# Designing a minibinder for phosphoribosylaminoimidazole-succinocarboxamide synthase

Target sequence: MEAMRESSYPNLIYRGKVRDTHDIGDGKFLMVSTDRISAYDVVLPSVVPGKGSVLNQISSFWFGKTQHLVNNHFIELGLDNNQLNLDNGLATRSMIVKKAERVDVECIVRGYITGSAWSEYKSTGKVSGISMPEGLKEGDKFPEPLFTPTTKADEGHDENMTMEEVVDLVGTETADKLTDLSISIYNYAHDFALDTGIIIADTKMEFGFINDELCLIDELLTPDSSRFWDTIGYEPGKSQPNFDKQYVRDWLNSQGWDHNPPAPELPDNVVNITRDRYTEAFTRLTGQTLR

Starting binder sequence: SYEDLLRRFRRQLGSDGSEDDMLEAMADFFGRIDDDRWDDDQYYARSLRRMLRGEMSEREREKILRRAIRRFSRLQGLDDSWLD

This is the structural model for those sequences.
Amino acid sequence: MEAMRESSYPNLIYRGKVRDTHDIGDGKFLMVSTDRISAYDVVLPSVVPGKGSVLNQISSFWFGKTQHLVNNHFIELGLDNNQLNLDNGLATRSMIVKKAERVDVECIVRGYITGSAWSEYKSTGKVSGISMPEGLKEGDKFPEPLFTPTTKADEGHDENMTMEEVVDLVGTETADKLTDLSISIYNYAHDFALDTGIIIADTKMEFGFINDELCLIDELLTPDSSRFWDTIGYEPGKSQPNFDKQYVRDWLNSQGWDHNPPAPELPDNVVNITRDRYTEAFTRLTGQTLR
Amino acid sequence: SYEDLLRRFRRQLGSDGSEDDMLEAMADFFGRIDDDRWDDDQYYARSLRRMLRGEMSEREREKILRRAIRRFSRLQGLDDSWLD
Repeated sequence: MEAMRESSYPNLIYRGKVRDTHDIGDGKFLMVSTDRISAYDVVLPSVVPGKGSVLNQISSFWFGKTQHLVNNHFIELGLDNNQLNLDNGLATRSMIVKKAERVDVECIVRGYITGSAWSEYKSTGKVSGISMPEGLKEGDKFPEPLFTPTTKADEGHDENMTMEEVVDLVGTETADKLTDLSISIYNYAHDFALDTGIIIADTKMEFGFINDELCLIDELLTPDSSRFWDTIGYEPGKSQPNFDKQYVRDWLNSQGWDHNPPAPELPDNVVNITRDRYTEAFTRLTGQTLR
Repeated sequence: SYEDLLRRFRRQLGSDGSEDDMLEAMADFFGRIDDDRWDDDQYYARSLRRMLRGEMSEREREKILRRAIRRFSRLQGLDDSWLD
């Protein structure tokens, strides 16, 4: 599969860290998942061939699976569109979506204690102001999933939000809906993935309004937006076997990189292992062969 | 002010080191957090290091330092009400 760093499709309106968004008229976007990879908020000089296709098709799968919980922006895969004249390289990594008025809250749900939640717990016994049982190890499951939102900044970087700050931004009704939907979607996806041999430890979701209805947008439950752990070998207190970006992060840390640009180039073996892990996640979750 | 934030936070921590030592320790703290998907912790690590190198405007310094202190305090269980 030919690697793609940047989409050259017309009418680019936004180039994110890994996705390019094009205006295709009639209230629709073409969203292209590229092979760019980022870590520690830095876009790496390397690409991971095929990664964009995995991200695109995992998102499509989850939009279909979660549509009973909430509407979403998904229309069709680029692979299923015959009006936009997409070549195979672009079709496999793209989807057509409805435009939405973005809600400027990143809806993060944490089911397992790791990352900054672990750091807070070690120091305070709490996560997001909620007291936790004593004796939890890194990687333990929370008694209940936690909603830990952040801002969605137009410039600069996202910041952690209290629920009061979410209410101030979007109002009580929308804040309650974001909380309830995020947790419901996480719980559904967690239980589904667990049956396939994958633990979804945490995930980031985004919402927007389409015709005044709150809908899922962006990507959904991918290895870039989530931590995916292998149920085989899962053990609190240890590094978890994973199908997500953690492998790249671990390699970067092993090089002594201080997380400031420029980032080191990834060796071919790191790229290949990352690609294989992302593809394995797709196959396990969906039971399908990547298109 | 930027200087007021540094002075008050250093006093709160009871640090014997310089203000630069405190900023370095905060940057190291944020840099060690293995969570870069949707939290700003890596951003704070980089920003504090830029601050130490003098690569930040006066307005930017105060804004970012206030946010970094609040985030650090919440992760460490320190009182952050004085930041308001």

Every structure and outcome here is a prediction from a modelled interface, not a measurement.

## The binder's loop and helix 3

Q: Round 1 tries W38Y+D40S. The binder's loop residue W38 rests against target I108, D202, T203 and K204, while D40, in helix 3, touches target H157 and hydrogen-bonds to the D158 and E159 backbone. What happens?

A: The modelled interface improves, making this the running best. Y38 keeps the packing and adds hydrogen bonds to target D202 and S225, and S40 keeps the D158 bond. Tyrosine's hydroxyl may suit this polar site, and serine removes a negative charge beside acidic target residues, but either could be responsible.

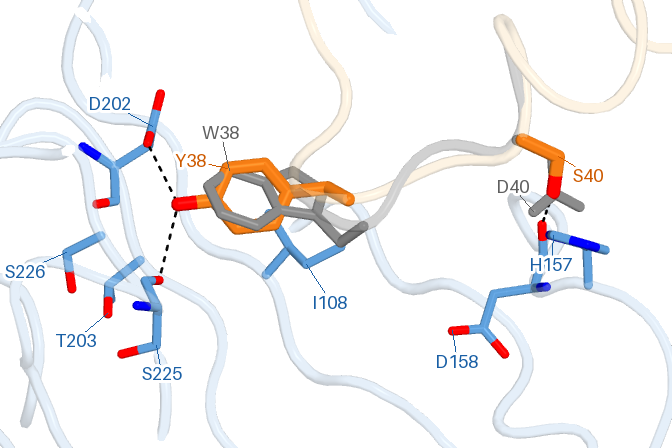
W38Y+D40S near target I108, H157, D158, D202 and S225, with old side chains gray, new ones orange and target residues blue. Only one of the repeated predictions is pictured each time, with dashes for its possible hydrogen bonds; the description keeps to bonds found in a majority of the models.

Q: Round 2 makes D39E+R67Q. Binder D39 forms a salt bridge with target R110 and a hydrogen bond with S116, and R67, in helix 4, pairs with target E159. How does the design respond?

A: The modelled interface holds level, so the running best stays. E39 preserves both contacts, and Q67 lies against E159 without a salt bridge. That bridge may be dispensable, or the replacements may offset each other.

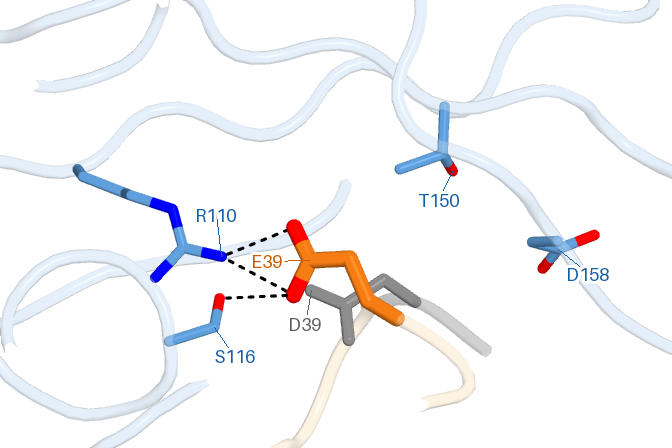
D39E beside target R110, S116, T150 and D158.

Q: In round 3, S40N+Q42S alters two helix 3 residues. S40 bonds to the target's D158 backbone, and Q42 touches target Y40 and hydrogen-bonds to H259. What follows?

A: There is little change, and neither replacement is kept. N40 only grazes the target's 157–160 loop, while S42 retains just the Y40 contact. Neither lost hydrogen bond seems essential here.

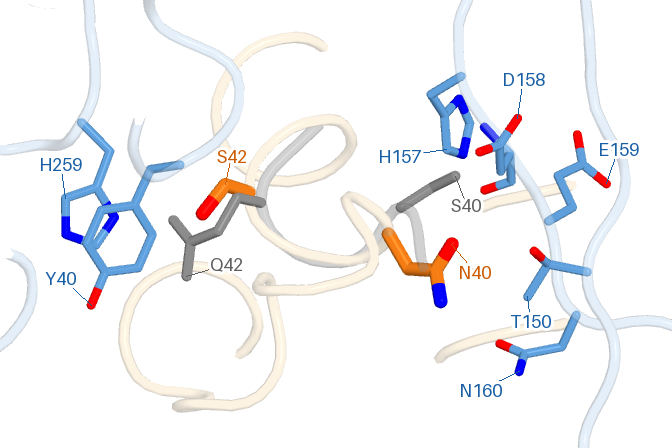
S40N+Q42S near target Y40, H157, D158 and H259.

## Binder helices 2, 3 and 4

Q: Round 4 tests F29Y+L52A, in helices 2 and 3. Neither old residue is in steady contact with the target. What is the effect?

A: The modelled interface improves, and both replacements join the running best. Y29 only brushes target S119, and A52 still has no steady partner. Elsewhere, binder D35, R37 and Y38 gain contacts with target S116, R110 and T148, respectively. The effect may be indirect, since contacts at the replaced positions do not explain it.

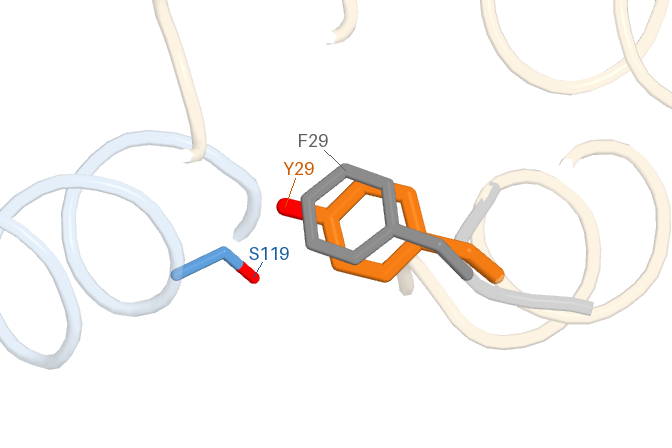
F29Y beside target S119.

Q: Round 5 brings D39Y+R74Q. In the running best, binder D39 now pairs with target K17 and sits near the like-charged D41, while R74, in helix 4, skims target E120 and its surroundings. How does this fare?

A: The modelled interface deteriorates, and the pair is dropped. Y39 lies against target N160, and Q74 remains peripheral. Losing the salt bridge at position 39 is a plausible cause, though it is not isolated.

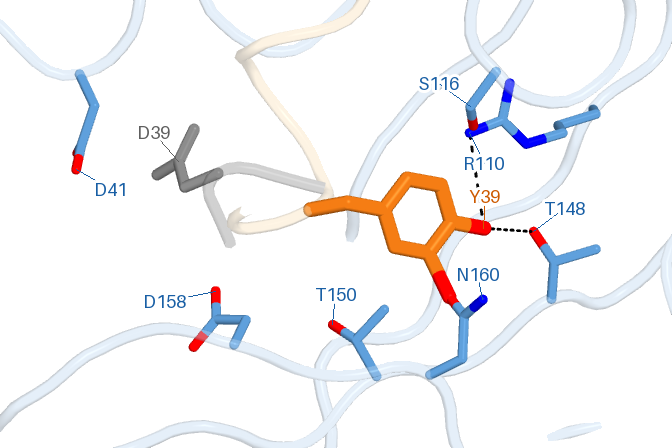
D39Y among target D41, R110, D158 and N160.

Q: Round 6 makes the single replacement R71Y. This helix 4 arginine hydrogen-bonds to target S116. What does tyrosine do there?

A: The modelled interface deteriorates sharply, so R71 stays. Y71 loses the bond and makes only glancing contact with target S116 and N160. A rigid ring probably cannot match arginine's flexible reach, and the lost positive charge may matter on this acidic part of the target.

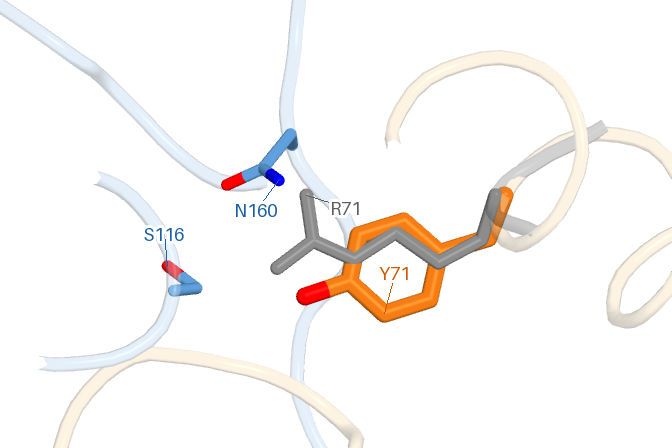
R71Y beside target S116 and N160.

## Around target Y40, R249 and H259

Q: Round 7 reverses two charges with D34R+R46E. The binder's loop residue D34 pairs with target R249, hydrogen-bonds to Y40, Q246 and R227, and lies near the acidic D250. R46, in helix 3, pairs with target D41 and touches N260. What results?

A: The modelled interface deteriorates, and both are discarded. R34 forms a salt bridge with target D250, but the old network is gone and E46 hardly reaches N260. The binder shifts, and its D35 loses its bridge to target R110. One new ion pair apparently cannot make up for these losses.

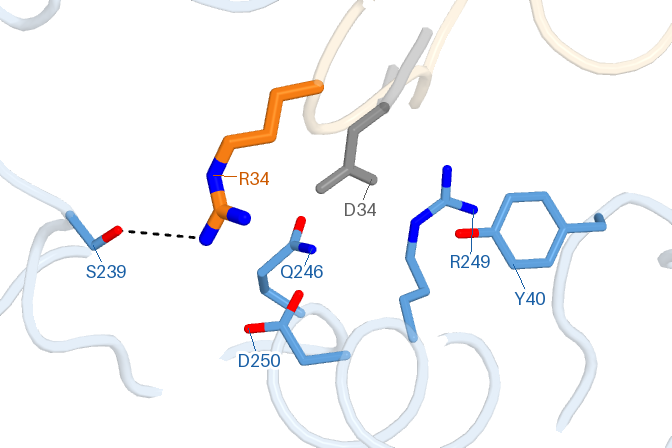
D34R near target Y40, Q246, R249 and D250.

Q: Round 8 tries D36V+D39L. Binder D36, in the loop, forms salt bridges with target K245 and R249, and D39 forms one with K17. How do hydrophobic side chains fare?

A: The modelled interface deteriorates severely, leaving the running best in place. The binder cannot be positioned reliably, so no new contacts can be described. Removing two acids that face basic residues probably costs important attraction.

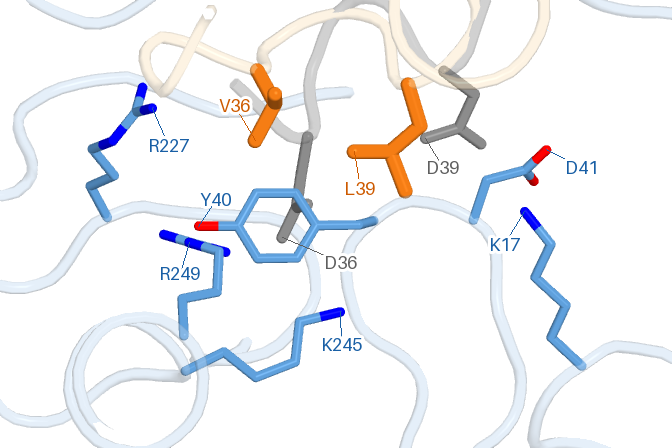
D36V+D39L laid onto the earlier design's pose, near target K17, K245 and R249.

Q: Round 9 tests R46K alone. Binder R46 pairs with target D41 and rests against N260. What changes with lysine?

A: The modelled interface is about as good as before, and R46 is retained. K46 keeps the charge but only skirts target D41, H259 and their neighbours, suggesting that this salt bridge contributes little.

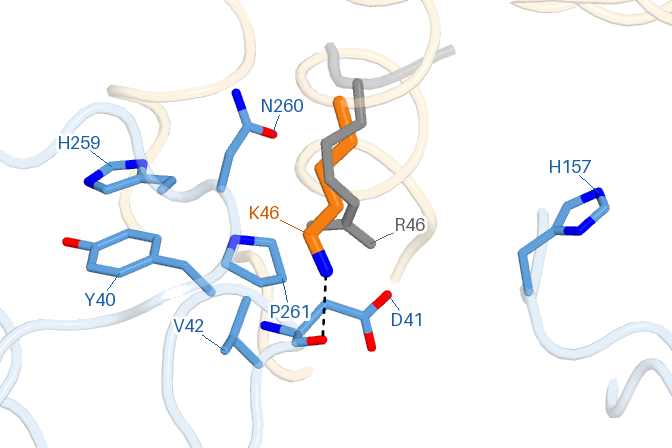
R46K near target Y40, D41, H259 and N260.

Q: Round 10 combines Q42E+R49I in helix 3. Q42 touches target Y40 and hydrogen-bonds to H259, whereas R49 has no lasting target contact. What is the outcome?

A: The modelled interface deteriorates, so neither is adopted. E42 keeps the hydrogen bond and lies against both target residues, while I49 stays out of contact. The contacts do not explain the decline, though added negative charge near target D41 and D258 may contribute.

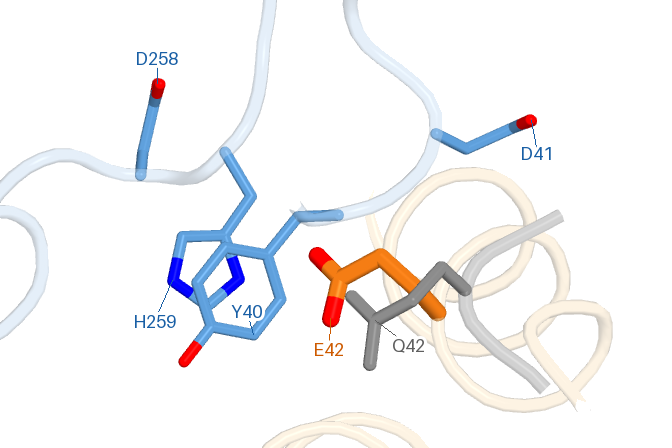
Q42E among target Y40, D41, D258 and H259.

Q: Round 11 makes Q42L by itself, again replacing the binder glutamine that meets target Y40 and H259. How does leucine do?

A: Here the modelled interface deteriorates, and Q42 remains. L42 touches both residues without a hydrogen bond. Serine also lacked that bond in round 3 with no overall cost, so the better inference is that this site prefers a neutral, polar side chain.

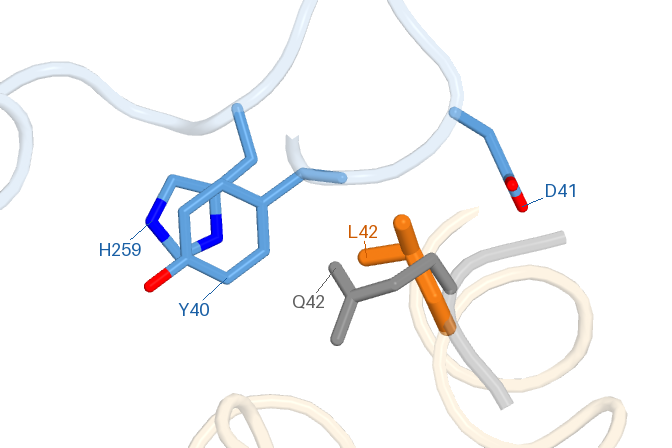
Q42L beside target Y40, D41 and H259.

## Binder helix 4

Q: Round 12 tries R74Q+L75F. Binder R74 sits at the fringe of the interface, and L75 leans against target E120. What happens?

A: The modelled interface is essentially unchanged, as is the running best. Q74 stays at the fringe, while F75 spreads across target S116, S119 and E120. Extra hydrophobic contact seems to earn little on this polar helix.

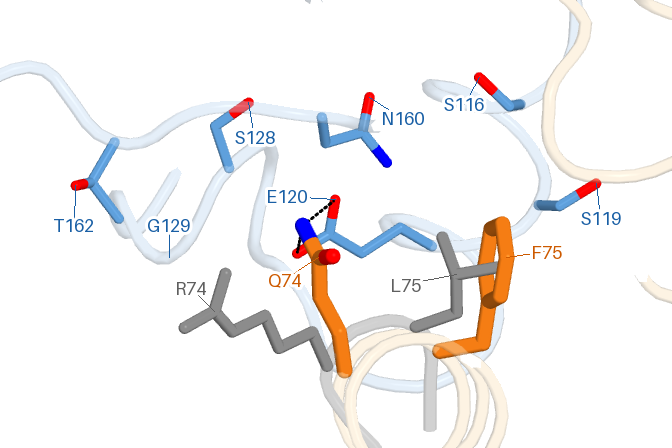
R74Q+L75F near target S116, S119, E120 and N160.

Q: Round 13 tests R67Q on its own. Binder R67 lies against target E159 and forms a salt bridge with it. What is the result?

A: The modelled interface improves, and Q67 enters the running best. It hydrogen-bonds to both target H157 and E159, plausibly because an amide can both donate and accept. Binder R37 also gains contacts with target T203 and S225. The level result in round 2 may reflect the accompanying D39E or the absence of F29Y+L52A.

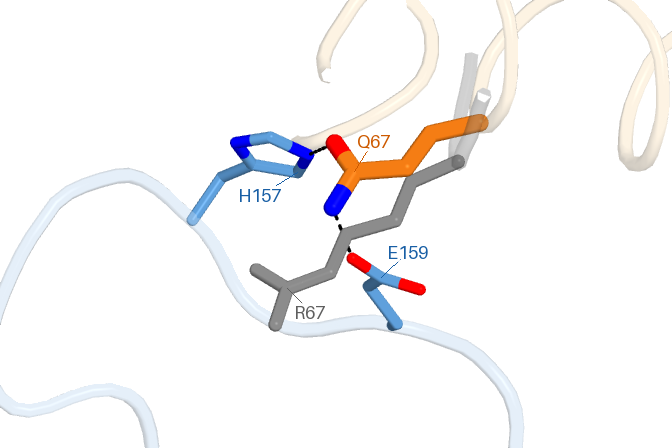
R67Q beside target H157 and E159.

## Binder positions 37, 39, 75 and 76

Q: Round 14 makes R37P+D39E. The binder's loop residue R37 now nestles among target I108, R110, T203 and S226, pairing with D202 and hydrogen-bonding to the D224 and S225 backbone. Binder D39 now touches target Y40 and pairs with R249. What follows?

A: The modelled interface deteriorates, and the pair is set aside. P37 touches only target S225, S226 and R227, E39 switches to R110, and binder D34 loses its bridge to R249. Proline is the likelier cause, as it lacks arginine's reach and charge and constrains the backbone.

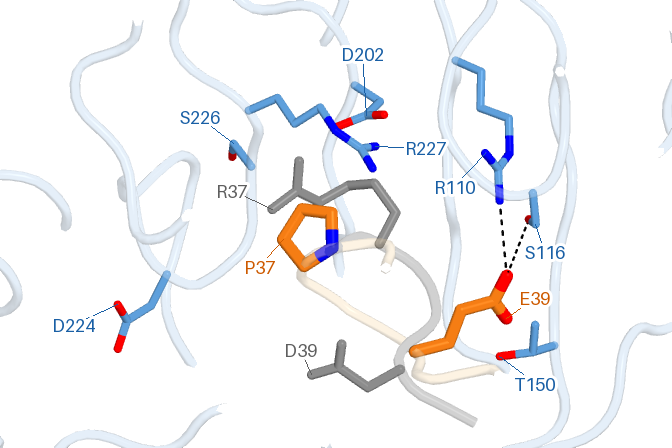
R37P+D39E, with the old binder laid onto the new pose, near target R110, D202, D224 and R227.

Q: Round 15 tries R37P+Q76K. Binder R37 holds its network around target D202, and Q76, in helix 4, hydrogen-bonds to target S123. How does this combination fare?

A: The modelled interface deteriorates steeply, and neither is kept. P37 meets only target D224 and S225, and K76 merely brushes S123 and T124. Two declines with proline suggest that R37 matters, although the lost S123 bond may add to this one.

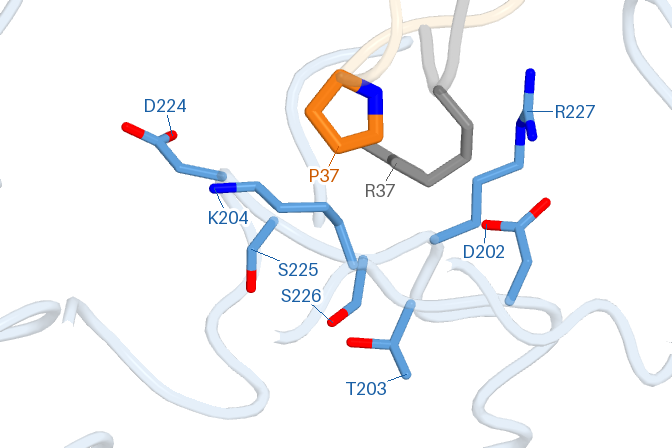
R37P near target D202, T203, D224 and S225.

Q: Round 16 tests D39Q+L75D. Binder D39 pairs with target R249, and L75 rests against target E120. What is the effect?

A: The modelled interface deteriorates greatly, so the running best stands. No dependable pose emerges. Q39 cannot form a salt bridge and D75 would put an acid beside E120, so either could be at fault.

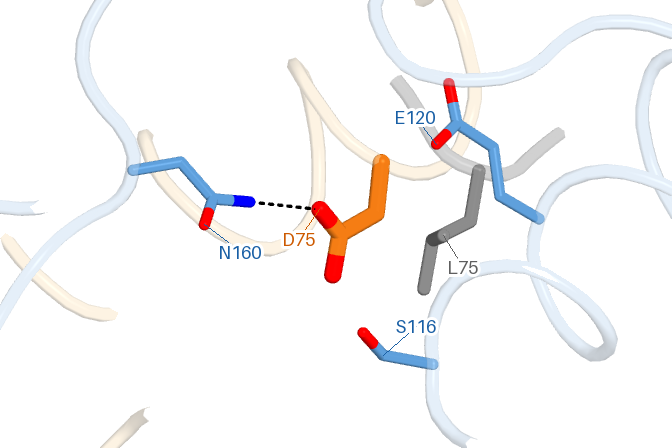
L75D near target S116, E120 and N160.

## What the target wants

The overall best comes from round 13 and carries F29Y+W38Y+D40S+L52A+R67Q, with a modelled interface far better than the starting one.

Final binder sequence: SYEDLLRRFRRQLGSDGSEDDMLEAMADYFGRIDDDRYDSDQYYARSLRRMARGEMSEREREKILRQAIRRFSRLQGLDDSWLD

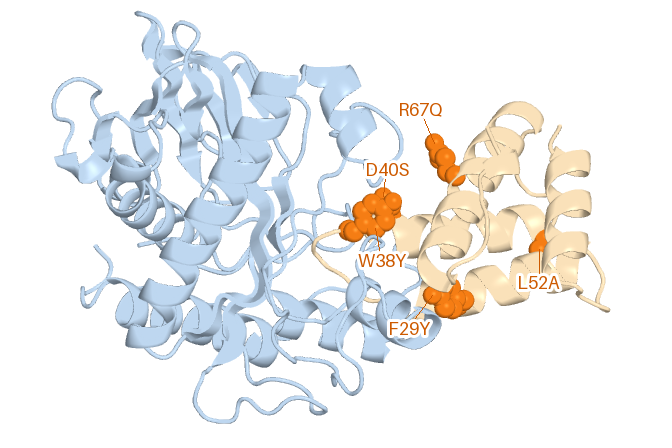
The final complex, with the target pale blue, the binder pale orange and side chains that differ from the start as orange spheres.

The predictions favor an acidic binder loop, with D34, D36 and nearby D39 facing target R249, and D35 facing R110. Within it, R37 supplies a long, positive side chain reaching target D202. Evidence for these positions comes from contacts and paired replacements.

Along the target's 157–160 loop, the predictions favor neutral hydrogen-bonding side chains: binder Y38, S40 and Q67, with only Q67's benefit isolated. They also favor arginine at binder 71 for target S116, a neutral, polar residue at 42 near target H259, and leucine or phenylalanine at 75 against target E120. Binder Y29 and A52 help as a pair for unclear reasons.

The predictions argue against tyrosine at binder 71 and leucine at 42. Less certainly, they disfavor proline at 37, removing the acids at 34, 36 or 39, and adding acids at 42, 46 or 75.